# Editing a nanobody against a MarR family regulator

The surface this nanobody covers lies on two helices of a MarR family transcriptional regulator, one near each end of the chain, and on the loops that follow them. It mixes leucines and other nonpolar residues with lysines, arginines and glutamines.

Target sequence: MGKNKRPADIYLRFLQLAEALRGLPALPSLDPLEDRILAFIARAGQEQQRLSVRDLMAQSEFGSPAMLHTRLKSMREKGWIVLADTEDPRRKQVELSQAAWLHFDKLSKCLVQATRDK

Starting nanobody: QVQLVESGGGLVQPRGSLRLSCAASGFTFDILNMSWYRQAPGKEREMVSTIFITDDDTNYSDSVKGRFTISRDNAKNTVYLHMNSLKPEDTAVYYCNARAAGESPWGQGTQVTVSS

Co-folded model of the target and the binder:
């Protein structure tokens, strides 16, 4: 961090760099509930926890089971998540897609650049 | 004032090679990445290749993977596109673009023509 800069300048610079990504191919936007669901799925993946649709339905904060299924279908169609096979063909694991991981990798580049001196 | 100046275009035979250069000057803001785009007559401008400044990570469109290489020289603020195994469908005006916080300047373009 530069000696003449406020800590907030790093975050604001990150926001500007992240906005610059909009000119590259990007996944379609998510609504606020979908963002919360995505964050939950991402945390499970970082903790190496397997996450089923049933596990997500157990989270009352995501609404009714019907609303959740609709949202998961939308998030899959937008390319944010995939349903992966497990050893039990009746149970699917919900995971971030490869495109979602690549998107977060690009955001991470913005974060790193925002912390560096120019 | 920010300027991007492309050079290296020209007429080339099929399966030939060509190297494009984009020299950048006057930058006052952070550059996230630099890219090559191309536009053939009657078509939309399309991304060809991108290089990220932080770590030199590269991306290529499917149509050029394995044939084109993007690179840069930090000391000279210059980005290159080395084009190999050229095909008539690579004929286009090639544009350099820099994506930066606040704006995304373009060069004027350089014509690449691959004879049929």

All structures and binding changes here are computed predictions, and none has been confirmed by measurement. Each step edits the current lead, the best design so far, and is compared with it. Numbering is sequential along each chain rather than by an antibody scheme, and CDR1, CDR2 and CDR3 are the nanobody's binding loops.

## Step 1: F29S + F52W

The binder's F29 is in CDR1 and F52 in CDR2. The starting design has no reliable placement on the target, so their contacts are unknown. Is F29S + F52W predicted to weaken binding?

Result: No, predicted binding is far stronger, and this becomes the current lead. W52 rests against target L21, K106 and K109, while S29 only grazes target K118. Tryptophan's broad ring suits a leucine and the nonpolar stems of lysines, making it the likelier contributor, though neither edit is tested alone.

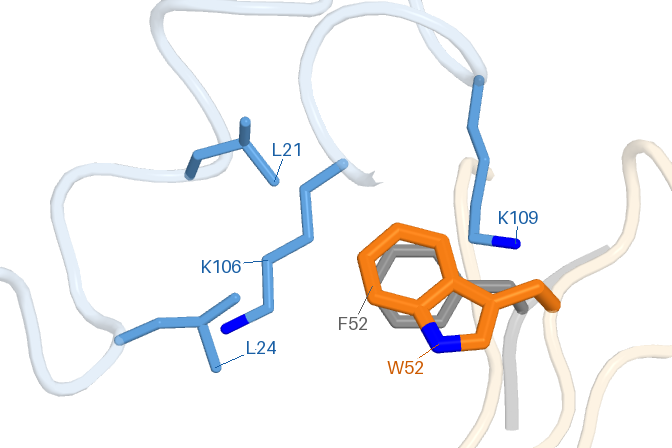
F52W beside target L21, L24, K106 and K109, with the old side chain gray, the new one orange and target residues blue. Only one of the repeated predictions is pictured each time, with dashes for its possible hydrogen bonds; the text goes by what most predictions agree on, which may be fewer bonds.

## Step 2: S29D + L32F

In CDR1, S29 brushes target K118, and L32 nestles against target L21 and C110. How does S29D + L32F rate for predicted binding?

Result: Very harmful, most likely, and the lead stands. The variant cannot be placed with confidence. The added charge, the bulkier ring or both could be responsible.

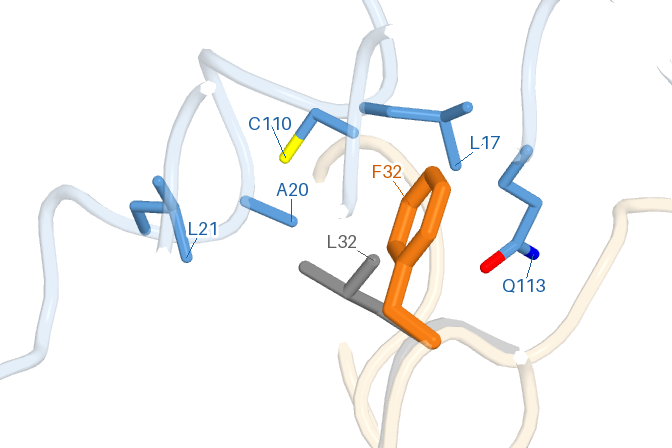
L32F overlaid on the lead's pose, near target L17, A20, L21 and C110.

## Step 3: L32G + D55K

The binder's L32 touches target L21 and C110, while D55 in CDR2 forms a salt bridge, a pairing of opposite charges, with target K109. Does L32G + D55K make the modelled binder stickier?

Result: No, it is predicted to be far less sticky, and both edits are dropped. No dependable pose emerges. Glycine removes a nonpolar side chain and lysine sets a positive charge near another, so either could hurt.

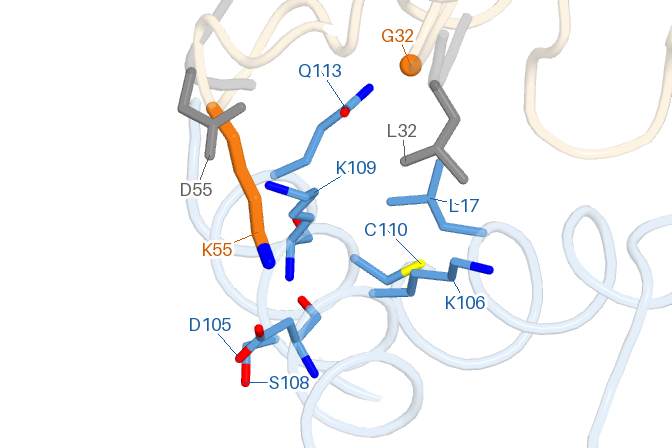
L32G + D55K overlaid on the lead's pose, near target L17, K106, K109 and C110.

## Step 4: L32E

Here only the binder's L32, the neighbor of target L21 and C110, changes. Does L32E render the binder less effective in the prediction?

Result: Yes, predicted binding is far less effective, so leucine stays. The binder has no settled position. Glutamate probably pays heavily to shed water in a nonpolar spot.

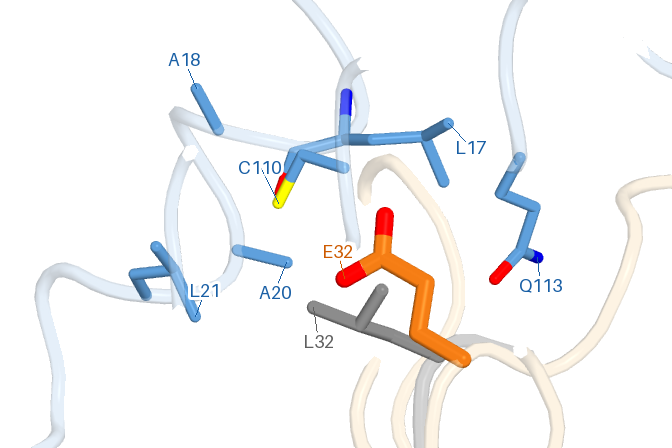
L32E overlaid on the lead's pose, near target L17, A20, L21 and C110.

## Step 5: D30N + L32F

D30 in CDR1 makes a salt bridge with target R13, and binder L32 meets target L21 and C110. Would D30N + L32F be a predicted upgrade?

Result: No, a large predicted downgrade, and the lead is unchanged. The placement is again uncertain. Asparagine lacks the charge for a salt bridge, but its effect cannot be separated from the phenylalanine's.

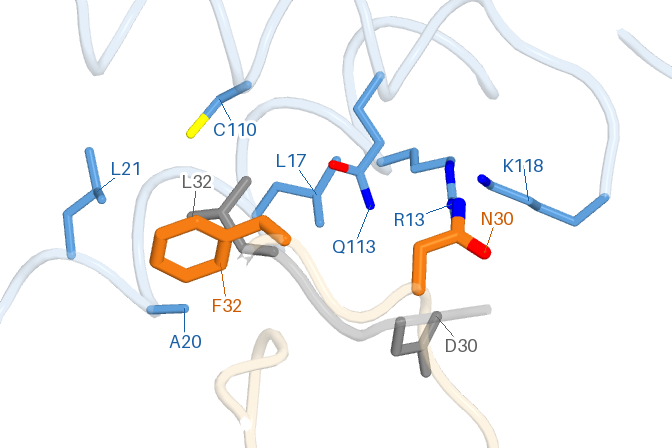
D30N + L32F overlaid on the lead's pose, near target R13, L17, L21 and C110.

## Step 6: L32F

The binder's L32, against target L21 and C110, now becomes phenylalanine with no accompanying edit. Is L32F expected to give a weaker binder?

Result: Yes, a far weaker one by prediction, and it is discarded. No trustworthy pose appears. Both side chains are nonpolar, so the likely trouble is the ring's size and shape. This edit alone could explain steps 2 and 5, leaving S29D and D30N unjudged.

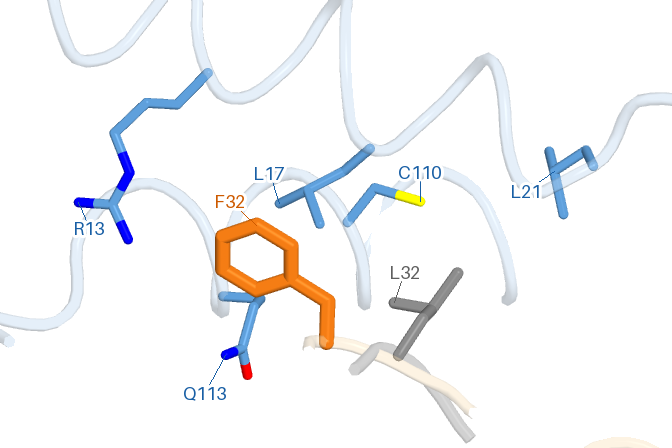
L32F with target R13, L17, L21, C110 and Q113.

## Step 7: T54V

T54 in CDR2 lies against target K109 and V112. It hydrogen-bonds to target Q113 and the backbone of K109, and its own backbone bonds to target R116. How should T54V be rated for predicted binding?

Result: Beneficial, most likely, and it joins the lead. V54 gives up the hydrogen bonds to K109 and Q113 but keeps the backbone bond, and it fits against all of these target residues. Valine is threonine's shape with a methyl replacing the hydroxyl, so nonpolar contact seems to be worth more here than those bonds.

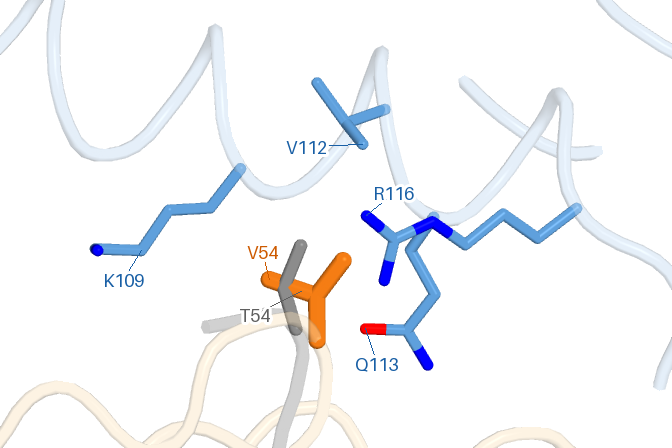
T54V with target K109, V112, Q113 and R116.

## Step 8: D30Y

The binder's D30 touches target R13 and L17 and pairs with the charge on R13. Is D30Y predicted to make the binder stickier?

Result: No, less sticky in the model, so aspartate stays. Y30 leans on target R13 and K118 and hydrogen-bonds to the K118 backbone. That apparently does not repay the lost salt bridge and L17 contact.

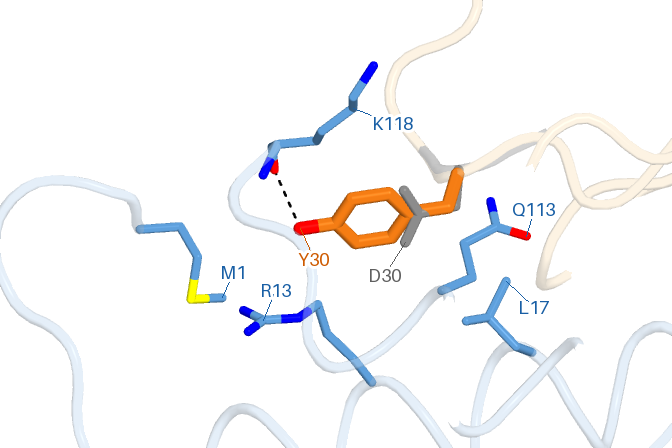
D30Y with target R13, L17, Q113 and K118.

## Step 9: S29D + V54D

The binder's S29 has no lasting target contact in this lead, while V54 sits against target K109, V112, Q113 and R116. Does S29D + V54D make predicted binding less effective?

Result: Yes, predicted binding falls sharply, and neither edit is kept. No convincing pose is found. Despite the positive charges nearby, aspartate may be a poor substitute for valine's nonpolar surface, though S29D could also contribute.

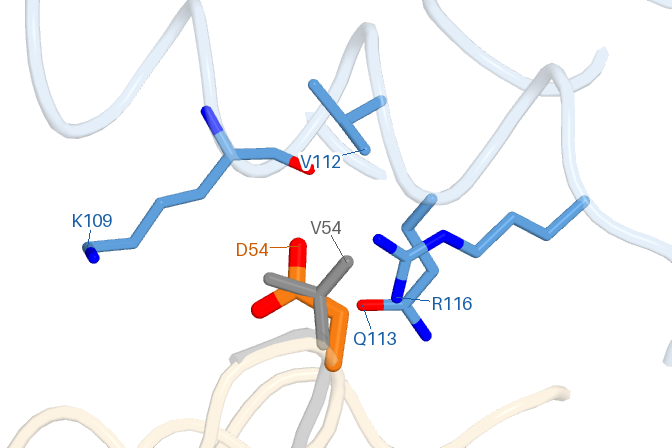
V54D overlaid on the lead's pose, near target K109, V112, Q113 and R116.

## Step 10: L32S

Suppose serine replaces the binder's L32, which contacts target L21 and C110. Would that be a predicted upgrade?

Result: No, a predicted downgrade, and the lead holds. S32 only skims target L17, L21, C110 and Q113, and binder R99 in CDR3 loses its hydrogen bond to the target A20 backbone. Serine is probably too small and polar to fill the space.

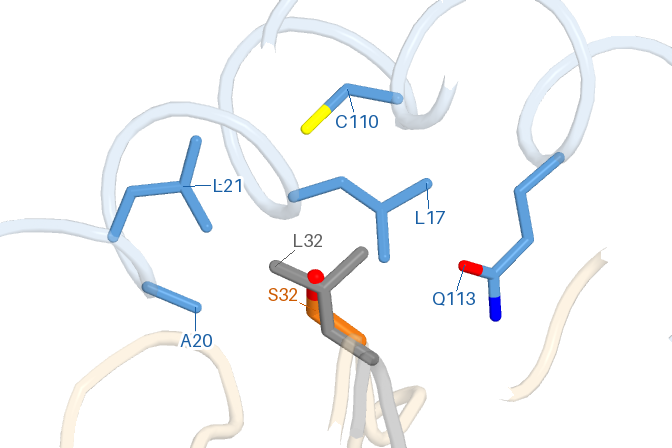
L32S with target L17, A20, L21, C110 and Q113.

## Step 11: I31T + D55N

I31 in CDR1 hydrogen-bonds through its backbone to target Q113, and binder D55 pairs with target K109. Does I31T + D55N weaken predicted binding?

Result: Not weaker, just about equivalent in the model, so the lead remains. T31 keeps the bond, which needs no particular side chain. N55 makes only slight contact with K109, but binder D57 now touches that lysine and may be compensating.

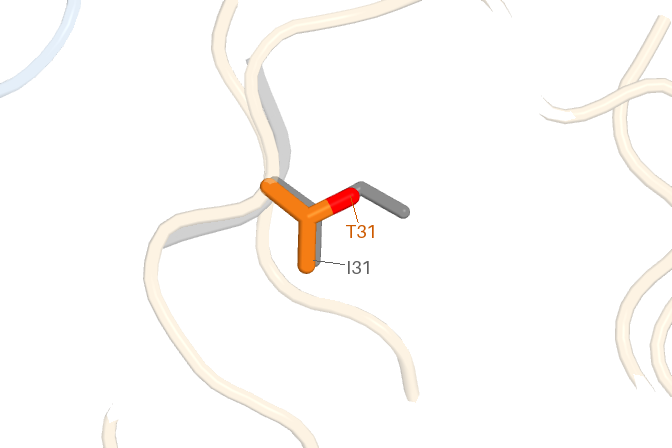
I31T, with no target residue close enough to be drawn.

## Step 12: N33L + M34I

Neither N33 nor M34, both in CDR1, touches the target consistently. What is the predicted verdict on N33L + M34I?

Result: Probably beneficial, and both edits enter the lead. L33 just reaches target L24, and I34 makes no regular contact. Binder L32 gains contact with target A20, while binder R99 stops resting against it. These small shifts do not clearly explain the gain, which may come from how the loop is held.

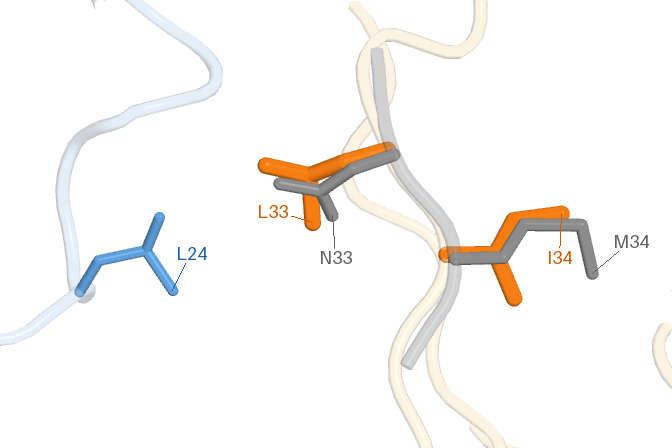
N33L + M34I with target L24.

## Step 13: D30E + R99W

The binder's D30 touches target L17 and pairs with R13. Binder R99 hydrogen-bonds to the backbone of target A20 and R22 and lies along L24. Does D30E + R99W make the modelled binder stickier?

Result: No, it is expected to be far less sticky, and the pair is dropped. E30 keeps the salt bridge and reaches target Q113 and K118, but leaves L17. W99 touches target G23 and L24, and binder L33 settles against L24. The lost backbone bonds are a plausible cause, since arginine can donate to several carbonyls at once, but neither edit is isolated.

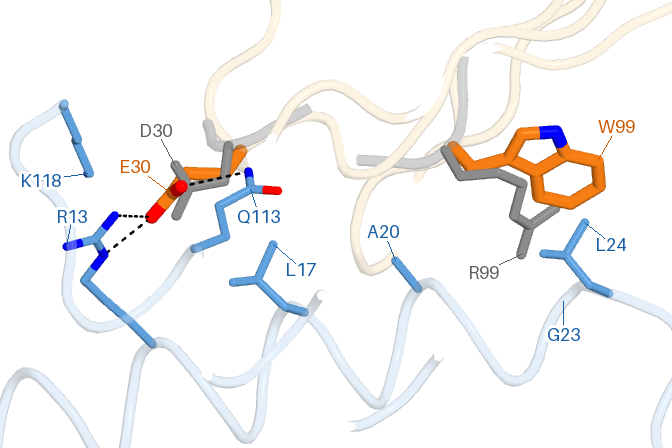
D30E + R99W with target R13, L17, A20, G23 and L24.

## Step 14: L33N + V54T

The binder's L33 lightly touches target L24, and V54 meets target K109, V112, Q113 and R116. Does restoring both starting residues with L33N + V54T reduce predicted binding?

Result: Yes, predicted binding is less effective, so L33 and V54 stay. T54 recovers its hydrogen bonds, and N33 loses touch with the target. Binder L32 slips off target L17 and A20, while binder R99 again rests on A20. This agrees with step 7, though the share due to position 33 is unknown.

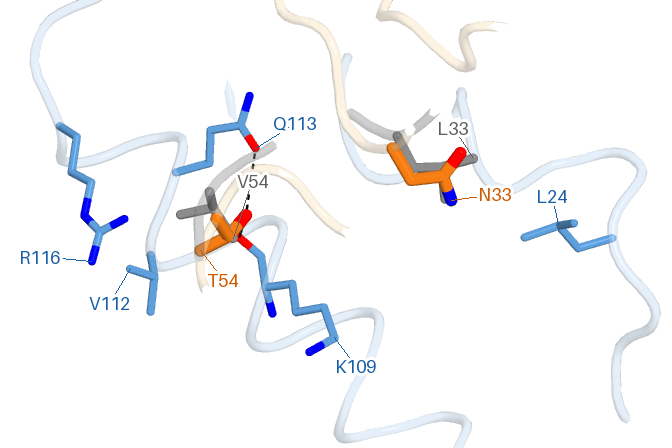
L33N + V54T with target L24, K109, V112, Q113 and R116.

## Step 15: D30I + D55I

The binder's D30 pairs with target R13 and touches L17, while binder D55 pairs with target K109. Would D30I + D55I be an upgrade for predicted binding?

Result: No, a steep predicted downgrade, and the lead is kept. The binder can no longer be positioned reliably. Isoleucine can make neither salt bridge, and losing both probably costs too much attraction to this positive surface.

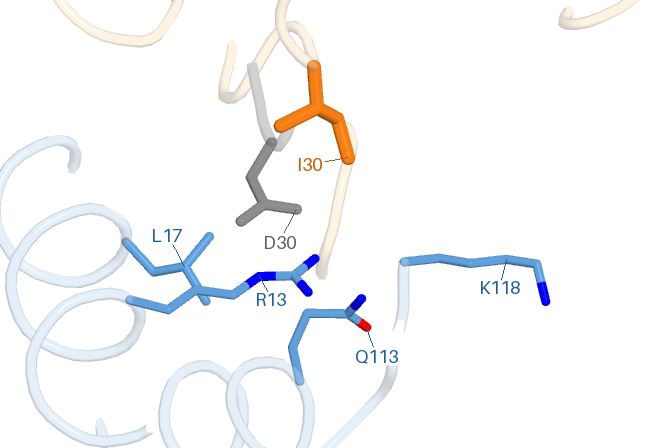
D30I with target R13, L17, Q113 and K118.

## Step 16: L32F + V54E

The binder's L32 now contacts target L17, A20, L21 and C110, and V54 contacts target K109, V112, Q113 and R116. Is L32F + V54E predicted to weaken binding?

Result: Yes, predicted binding is far weaker, and both edits are set aside. F32 trades target C110 for Q113. E54 forms a salt bridge with target R116 but abandons valine's other neighbors. Binder M47 gains contact with target P25, yet binder D30 loses its salt bridge and L17 contact, and binder I31 loses its backbone bond. The ring may be pushing CDR1 out of place, so V54E cannot be judged separately.

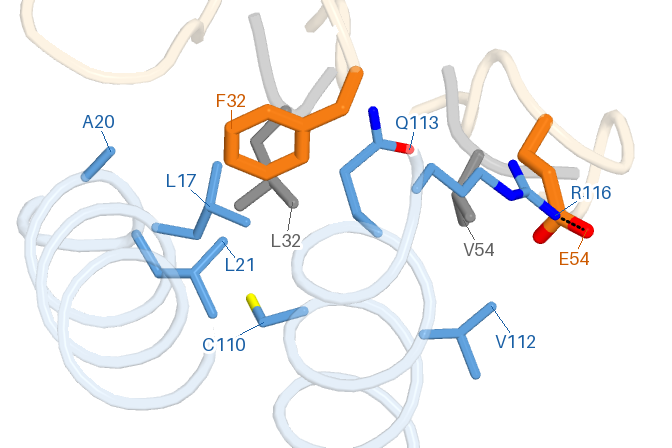
L32F + V54E with target L17, L21, C110, V112 and R116.

## Step 17: L32F + R99V

The binder's L32 sits among target L17, A20, L21 and C110. Binder R99 bonds to the backbone of target A20 and R22 and touches L24. How does L32F + R99V rate for predicted binding?

Result: Very harmful, most likely, and the lead stands. The binder adopts a different pose, with both F32 and V99 against target L17. Valine cannot make arginine's side-chain hydrogen bonds, but L32F may be enough to explain the loss.

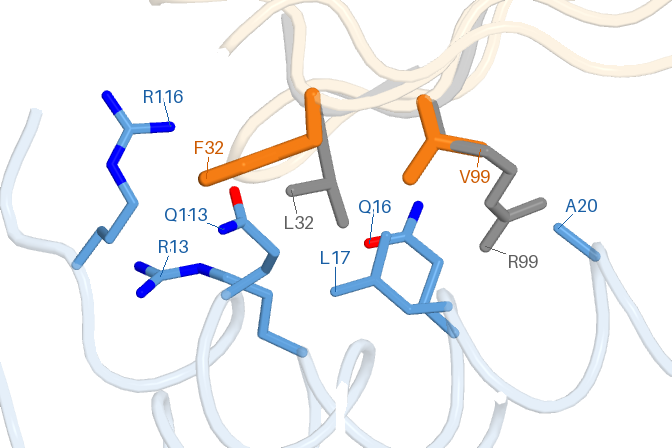
L32F + R99V, with the earlier binder overlaid on the variant's pose, near target R13, Q16, L17 and A20.

## What this target wants from a binder

The best design overall is the lead from step 12, carrying F29S, N33L, M34I, F52W and T54V. It is predicted to bind far better than the start, with moderate confidence in its interface.

Final nanobody: QVQLVESGGGLVQPRGSLRLSCAASGFTSDILLISWYRQAPGKEREMVSTIWIVDDDTNYSDSVKGRFTISRDNAKNTVYLHMNSLKPEDTAVYYCNARAAGESPWGQGTQVTVSS

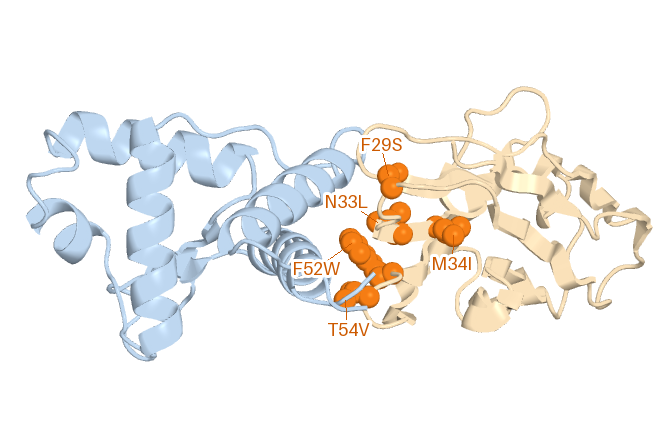
The final complex, with the target pale blue, the binder pale orange and side chains that differ from the start as orange spheres.

The predictions favor well-fitted nonpolar side chains at the heart of the interface. The clearest case is leucine at binder position 32, against target L17, A20, L21 and C110. Valine at 54 is preferred to threonine beside target V112. Tryptophan at 52 covers target L21, K106 and K109, although its benefit is seen only together with F29S. Likewise, L33 and I34 are supported as a pair.

Around that core, the predictions favor aspartate at binder position 30, facing target R13, and negative charge near target K109. Binder D55 and D57 both supply that charge, and D55 may be dispensable. Arginine at 99 is worth keeping for its bonds to the target backbone at A20 and R22, though it is never edited alone. Binder position 31 holds target Q113 through its backbone and appears to tolerate threonine, while binder A101 adds contact with target Q16.

The predictions argue against aromatic, charged or small residues at 32, tyrosine at 30, and removing the charges at 30 and 55 together. Acidic residues at 54 also look risky, though they appear only alongside other edits.